# Fitting a minibinder to a bacterial hemerythrin domain-containing protein

Let's begin with the surface our binder covers. The target is a bacterial hemerythrin domain-containing protein, and the patch consists of a short loop and neighboring helices, where leucines and a valine lie among charged side chains. Across it rest two helices of a 64-residue minibinder.

Here is the target: MTPFPFSEREDMLHTEESESASEWSPATLHLVDEHERFRAKMAKWQKALEDSDDAERRRILRDIAAFLDGEVELHARKEDEVYFPALEPYHATLLMYEAHDLIRNEVASFKEALTAWERGELPFSKVQTALERVFTLLHDHFGEEELVYFPAAERNWSEAEKAEVWEKMQAFLRDESETQDTQNQQGGVKR

And here is the starting binder: GLRELIIRAAPQLVQLFEVYDAVEDRGPSRDNQRELAALRIVYAKYARRLTELIREYERERAAA

Predicted starting complex, target first:
Amino acid sequence: MTPFPFSEREDMLHTEESESASEWSPATLHLVDEHERFRAKMAKWQKALEDSDDAERRRILRDIAAFLDGEVELHARKEDEVYFPALEPYHATLLMYEAHDLIRNEVASFKEALTAWERGELPFSKVQTALERVFTLLHDHFGEEELVYFPAAERNWSEAEKAEVWEKMQAFLRDESETQDTQNQQGGVKR
Amino acid sequence: GLRELIIRAAPQLVQLFEVYDAVEDRGPSRDNQRELAALRIVYAKYARRLTELIREYERERAAA
Repeated sequence: MTPFPFSEREDMLHTEESESASEWSPATLHLVDEHERFRAKMAKWQKALEDSDDAERRRILRDIAAFLDGEVELHARKEDEVYFPALEPYHATLLMYEAHDLIRNEVASFKEALTAWERGELPFSKVQTALERVFTLLHDHFGEEELVYFPAAERNWSEAEKAEVWEKMQAFLRDESETQDTQNQQGGVKR
Repeated sequence: GLRELIIRAAPQLVQLFEVYDAVEDRGPSRDNQRELAALRIVYAKYARRLTELIREYERERAAA
């Protein structure tokens, strides 16, 4: 089966109303909302690439690279630094950290392929293949989180733990904004 | 290092089985069956990864 387009819709959206996900904590809902937004962006870009010439392909692929380096990486860091450490007492998390590293490696490979294509050194089909590997990993990863890890967090965390995770995630986002502002003026300072 | 990672990881395989068992005990439902299917995949990935970590550890010791 090809990963593009995904049959993810049959597995995920059909259960939307019957799940207790809408009663999940703000931290988990925040991550789910990001997954939904990312899925929408990836689907839109895949469609746009089907009907694009090379100039439009370059623009779209550069937007995708920025998305992967920005929004997706920030999402992964919130999980690596806040969400999964809080889940560790209750559930195995090793493979989730490793999945993030694998995704980072495939993003790097995609970016190398993009650069090579832009220089005339690689056919578009190779860039497309590298991108498809990244998107497949992301879709699989998001699905595992939603089906296995997020329910485990919601079942195991106390209300105090849920509040603490959410507070730390909000602080993480605030610190990221301040670091970006400082980088524009004086250089970045990490949290 | 790899030794500490393996020692930390082994109890997580037991934890995954306990989660699987708990979901199964909630009874048959479409949502539970989907979660169980995902857990089987995660468990298999985890077991394979643990085996790979042990092999990597042994290779590093042999090379030292």

The structures are computational predictions, and whether a mutation strengthens, weakens or maintains binding is likewise computed, not measured. Each trial mutates the best binder so far, which I'll call the working design, and is compared with it.

## Trial 1: p.Glu35Asp

We start on the binder's second helix, where Glu35 forms a salt bridge with the target's Arg155. Aspartate keeps the charge on a side chain one carbon shorter.

The variant scores below the working design, so glutamate stays. No reliable bound arrangement emerges, which leaves us without new contacts to inspect. My inference is that reach matters: the shorter acid may be unable to meet the arginine.

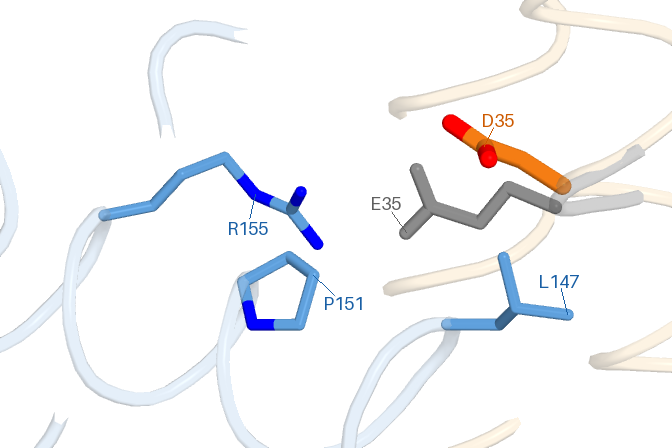
Binder p.Glu35Asp is overlaid on the working design's pose near target Leu147, Pro151 and Arg155, with the old side chain gray, the new one orange and target residues blue. In every panel, a dashed line is a polar contact in that particular model; some don't hold up in repeat predictions, and the text doesn't count them.

## Trial 2: p.Leu39Asp

One turn along, the binder's Leu39 rests against the target's Val148. Here we exchange a hydrocarbon side chain for a small acid.

Predicted affinity decreases, and we keep leucine. The model cannot place this variant with confidence, but chemistry suggests a reason. A carboxylate pressed against valine would give up water and receive no polar partner in return.

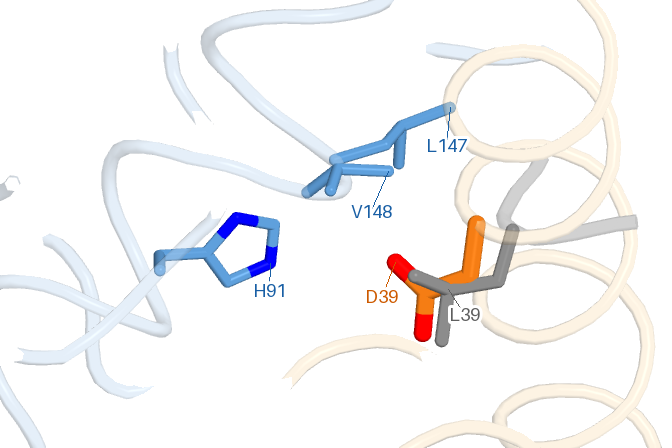
Binder p.Leu39Asp, laid onto the working design's pose, is shown with target His91, Leu147 and Val148.

## Trial 3: p.Gln12Phe

Now cross to the first helix. The binder's Gln12 touches the target's Ala92 and hydrogen-bonds to the backbone of Thr93 and Leu94. Phenylalanine puts an aromatic ring in its place.

The calculation disfavors this mutation, and we drop it. How the variant would sit is uncertain. A phenyl ring cannot replace those hydrogen bonds, so it probably leaves the target's backbone unsatisfied while adding bulk.

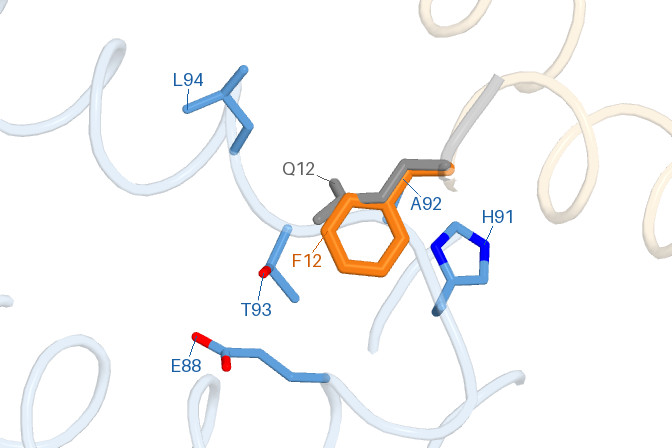
Binder p.Gln12Phe is superimposed on the working design's pose beside target Glu88, His91, Ala92, Thr93 and Leu94.

## Trial 4: p.Ala38Ser

On the second helix, the methyl group of the binder's Ala38 meets the target's Leu147. Serine adds a hydroxyl to it.

This is expected to hurt binding, so the working design is unchanged. We get no dependable model of the complex. Perhaps there is little room here, and a nonpolar neighbor would offer the extra hydroxyl nothing to bond with.

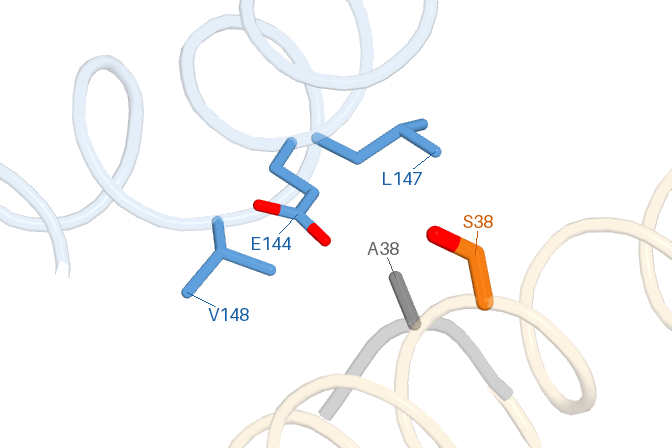
Binder p.Ala38Ser appears with target Glu144, Leu147 and Val148.

## Trial 5: p.Leu16Phe

The binder's Leu16, on the first helix, lies against the target's Ala92. Phenylalanine is also hydrophobic, but larger and flatter.

It underperforms in silico, and leucine remains. With no trustworthy pose, I can only suggest that shape is the trouble. A rigid ring beside so small a residue could hold the helix away from the loop.

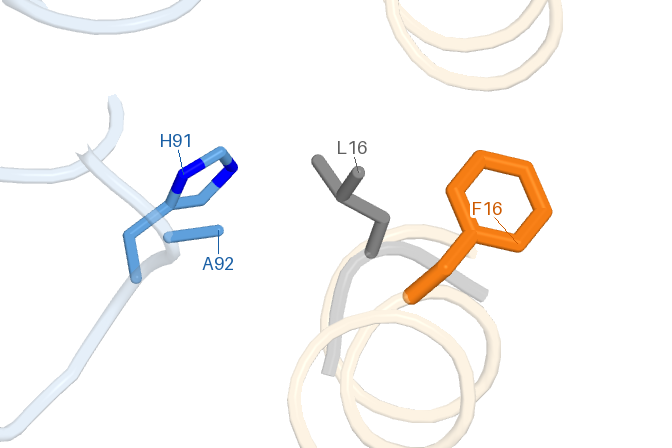
Binder p.Leu16Phe is drawn next to target His91 and Ala92.

## Trial 6: p.Lys45Tyr

Farther along the second helix, the binder's Lys45 makes a salt bridge with the target's Glu144. We try tyrosine, a neutral ring with a hydroxyl at its tip.

The result scores below the working design and is set aside. Its placement is unresolved. Tyrosine can donate a hydrogen bond, but it has no positive charge, and losing that attraction is the likely cost.

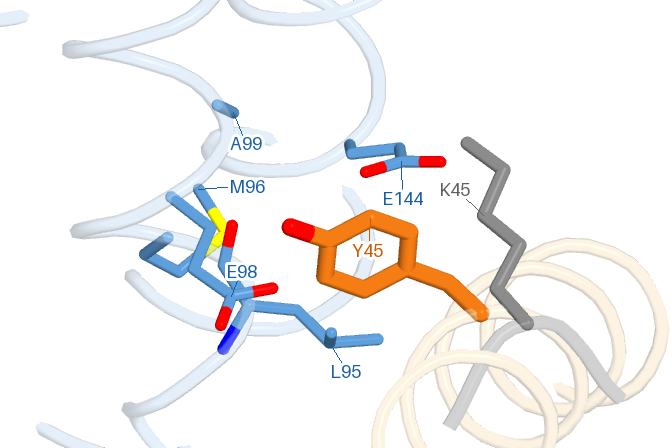
Binder p.Lys45Tyr is laid over the working design's pose among target Leu95, Met96, Glu98, Ala99 and Glu144.

## Trial 7: p.Arg34Lys

Arg34, on the binder's second helix, only grazes the target's Thr15 and Leu147. Lysine preserves its charge with a smaller tip.

Predicted affinity is essentially unchanged, and we continue with arginine. The lysine brushes Leu147 alone. In this pose, apparently, neither side chain engages enough for the difference to matter.

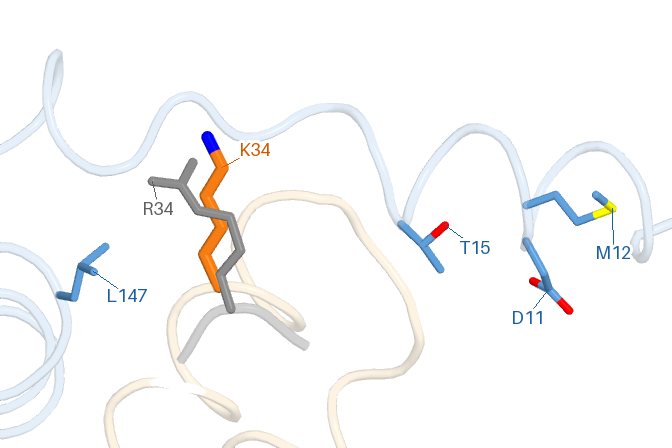
Binder p.Arg34Lys is shown near target Asp11, Met12, Thr15 and Leu147.

## Trial 8: p.Gln12His

We return to the binder's Gln12, with its contact to target Ala92 and its bonds to the backbone of Thr93 and Leu94. Histidine offers a ring that can form hydrogen bonds.

The mutation is disfavored by the calculation, so we leave it behind. Again the model settles on no convincing complex. Taken with phenylalanine, this suggests that polarity is not sufficient, and that a ring has the wrong geometry for this stretch of backbone.

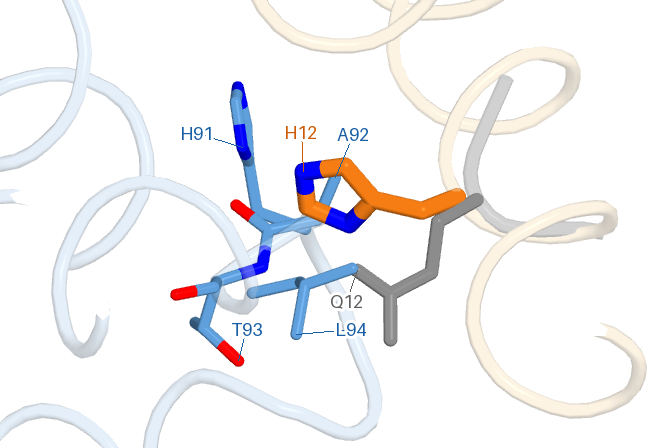
Binder p.Gln12His, placed on the working design's pose, faces target His91, Ala92, Thr93 and Leu94.

## Trial 9: p.Gln15Glu

Nearby, the binder's Gln15 hydrogen-bonds to the backbone of target Pro89 and Ala92 and leans on Tyr90 and His91. Glutamate has nearly the same shape but carries a negative charge.

Predicted affinity falls, and Gln15 stays. There is no firm pose to examine, so think about donors and acceptors. Proline has no backbone NH, so a bond to Pro89 must use its carbonyl. Glutamine can donate to that oxygen and charged glutamate cannot, which may explain the loss.

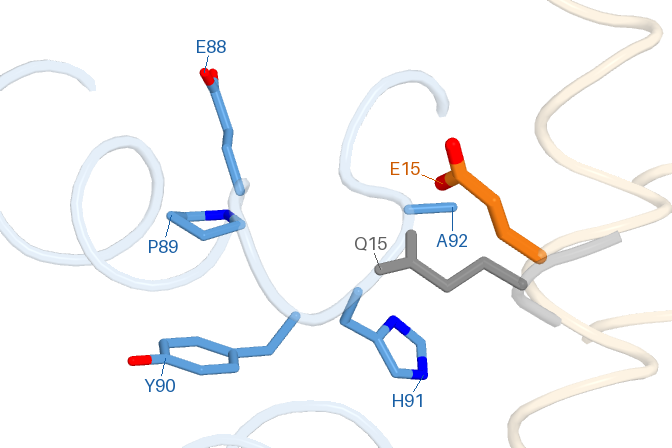
Binder p.Gln15Glu is pictured with target Glu88, Pro89, Tyr90, His91 and Ala92.

## Trial 10: p.Lys45His

Here again is the binder's Lys45, paired with the target's Glu144. This time the replacement is histidine.

The variant underperforms the working design in silico and is not kept. Its binding mode remains uncertain. Histidine is shorter than lysine and mostly uncharged at neutral pH, so both substitutions here point toward a need for a flexible, positive side chain.

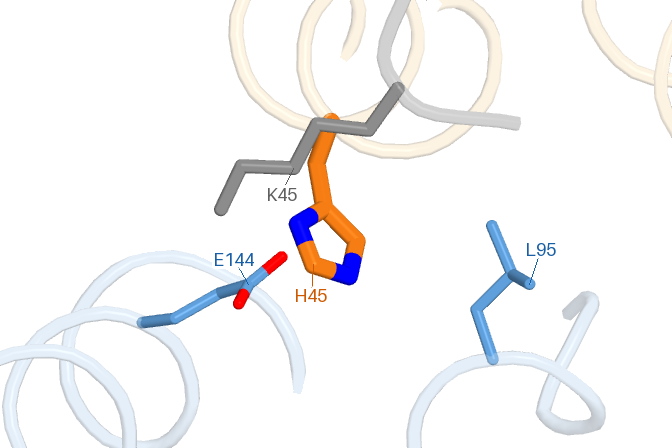
Binder p.Lys45His is displayed with target Leu95 and Glu144.

## Trial 11: p.Gln12Glu

The binder's Gln12 still sits against target Ala92, bonded to the backbone of Thr93 and Leu94. We now turn its amide into a carboxylate.

This scores far above the working design, and takes over that role. Glu12 retains those contacts and also presses against the target's Leu94. The pose shifts: binder Arg8 gains a hydrogen bond to target Thr93 and a contact with Leu94, while binder Leu5 leaves Leu94 and Gln15 loses its bond to target Pro89.

Why might this work? Unlike the rings, glutamate preserves glutamine's shape, and its charged oxygens are strong acceptors for backbone NH groups. The rearrangement around it may contribute too. Notice that the same swap was disfavored at position 15, so the local partners seem to decide.

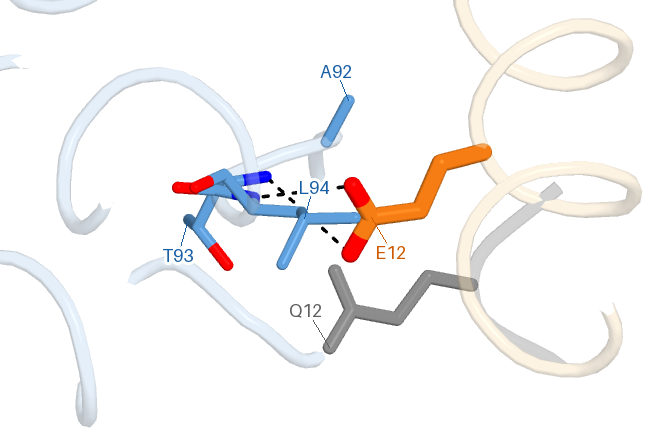
Binder p.Gln12Glu is seen alongside target Ala92, Thr93 and Leu94.

## Trial 12: p.Ala9Phe

With Glu12 in place, we look at Ala9 on the binder's first helix, which makes only glancing contact with the target's Leu94. Phenylalanine reaches much farther.

Predicted affinity decreases, so we retain alanine. The ring does settle against target Leu94 and Leu95. However, binder Arg8 loses its salt bridge with target Glu88 and its hydrogen bond to Thr93, and binder Tyr46 comes off Leu94. The new packing seems to cost more than it brings.

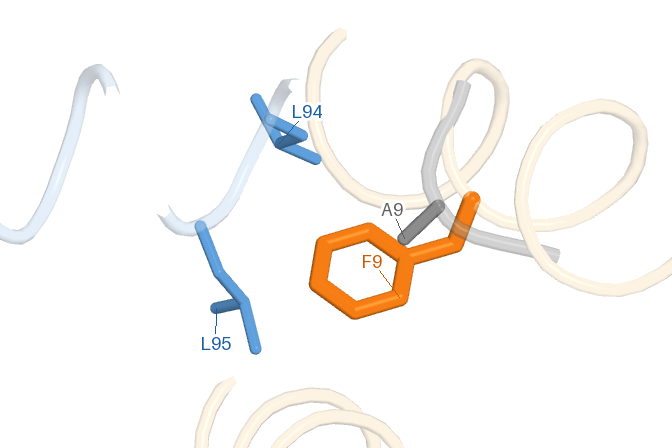
Binder p.Ala9Phe is shown beside target Leu94 and Leu95.

## Trial 13: p.Arg55Glu

Arg55, late in the binder's second helix, has no consistent contact with the target. Glutamate reverses its charge.

The reversal is expected to hurt, and we discard it. Glu55 makes no lasting contact either, so the interface contacts don't explain this one. Long-range repulsion or a change within the binder is possible, but that is speculation.

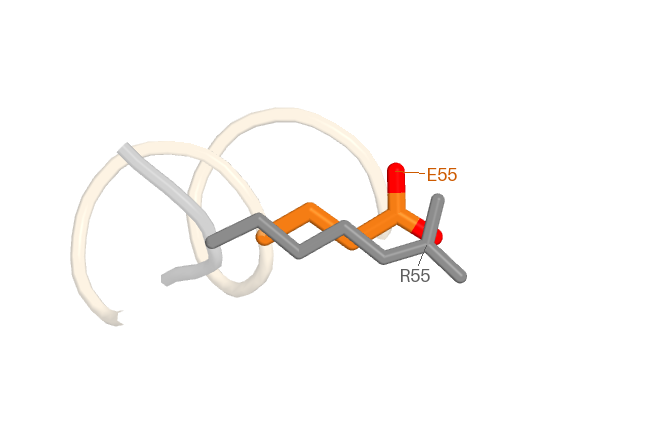
Binder p.Arg55Glu is shown with no target residue close enough to draw.

## Trial 14: p.Arg8Phe

In the working design, the first helix's Arg8 forms a salt bridge with target Glu88, hydrogen-bonds to Thr93 and lies along Leu94 and Tyr97. We substitute phenylalanine.

The variant scores far below the working design, so Arg8 remains. No credible complex is predicted. A ring might imitate the nonpolar contacts, but it supplies neither the charge nor the hydrogen bond, which probably accounts for so large a drop.

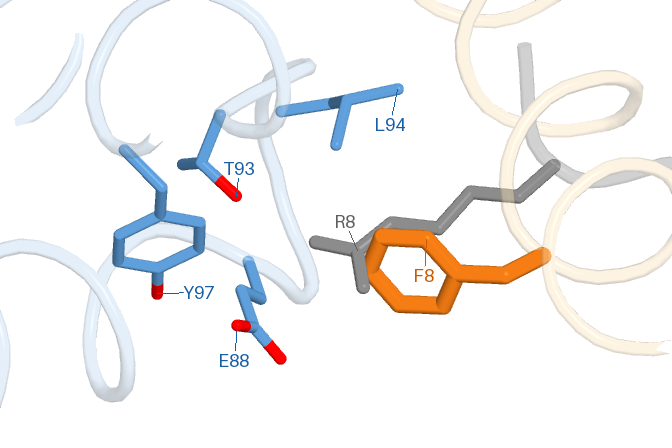
Binder p.Arg8Phe is drawn among target Glu88, Thr93, Leu94 and Tyr97.

## Trial 15: p.Ala38Gly

Back on the second helix, the binder's Ala38 rests on the target's Leu147. Glycine removes its methyl group.

The mutation is favored by the calculation, and we carry it forward. Gly38 only skims target Leu147 and Val148, and the gains appear elsewhere. Binder Asp31 now touches target Ser18 and hydrogen-bonds to Ser20, and binder Arg34 meets target Glu16, although binder Tyr46 loses its packing against Leu94.

Glycine usually destabilizes a helix, but here the extra space may let this end engage another target loop. That reading also fits the result with the larger serine.

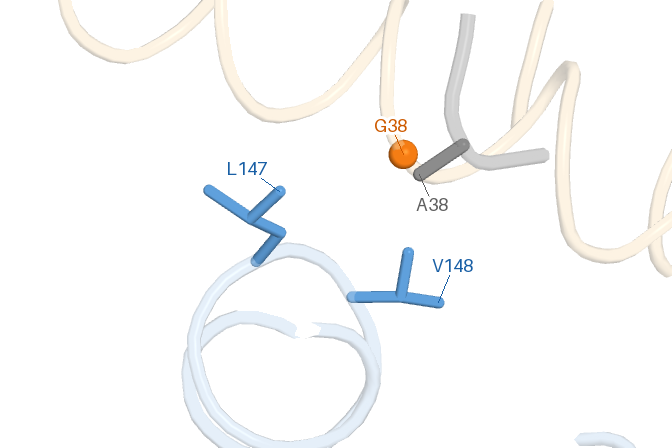
Binder p.Ala38Gly is shown against target Leu147 and Val148.

## The binder with p.Gln12Glu and p.Ala38Gly

Our best design overall combines these two mutations. It scores far above the starting binder, and its interface is predicted with confidence.

Here is its sequence: GLRELIIRAAPELVQLFEVYDAVEDRGPSRDNQRELAGLRIVYAKYARRLTELIREYERERAAA

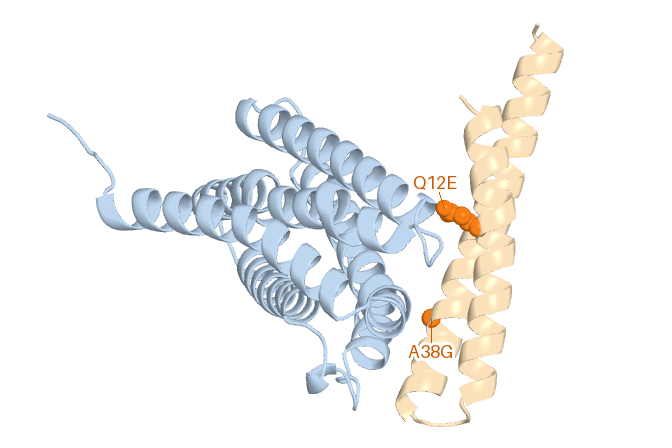
The whole final complex shows the target in pale blue and the binder in pale orange, with orange spheres marking the side chains that differ from the start.

## What this target wants

So what should you take home? On the binder's first helix, the predictions favor side chains matched to the target's loop: glutamate at 12 for the backbone of Thr93 and Leu94, glutamine at 15 for the backbone of Tyr90 and Ala92, and leucine at 16 against Ala92. They strongly favor arginine over phenylalanine at 8, where it links Glu88, Thr93 and Leu94.

On the second helix, they favor long charged side chains, with Glu35 facing target Arg155 and Lys45 facing target Glu144. Position 39 suits a hydrophobic residue against target Val148, and position 38 does best with glycine. In the final model, binder Asp31 and Arg34 engage the target's loop from Glu16 to Ser20. Binder Val42, Tyr46 and Arg49 meet target Val148, Leu95 and Glu98, respectively, though no trial tests those three.

The calculations advise against rings at binder positions 8, 9, 12, 16 and 45, acids at 15, 39 and 55, a shorter acid at 35, and serine at 38. What they favor is a close fit that leaves the polar contacts intact, even where a larger side chain could touch more of the target.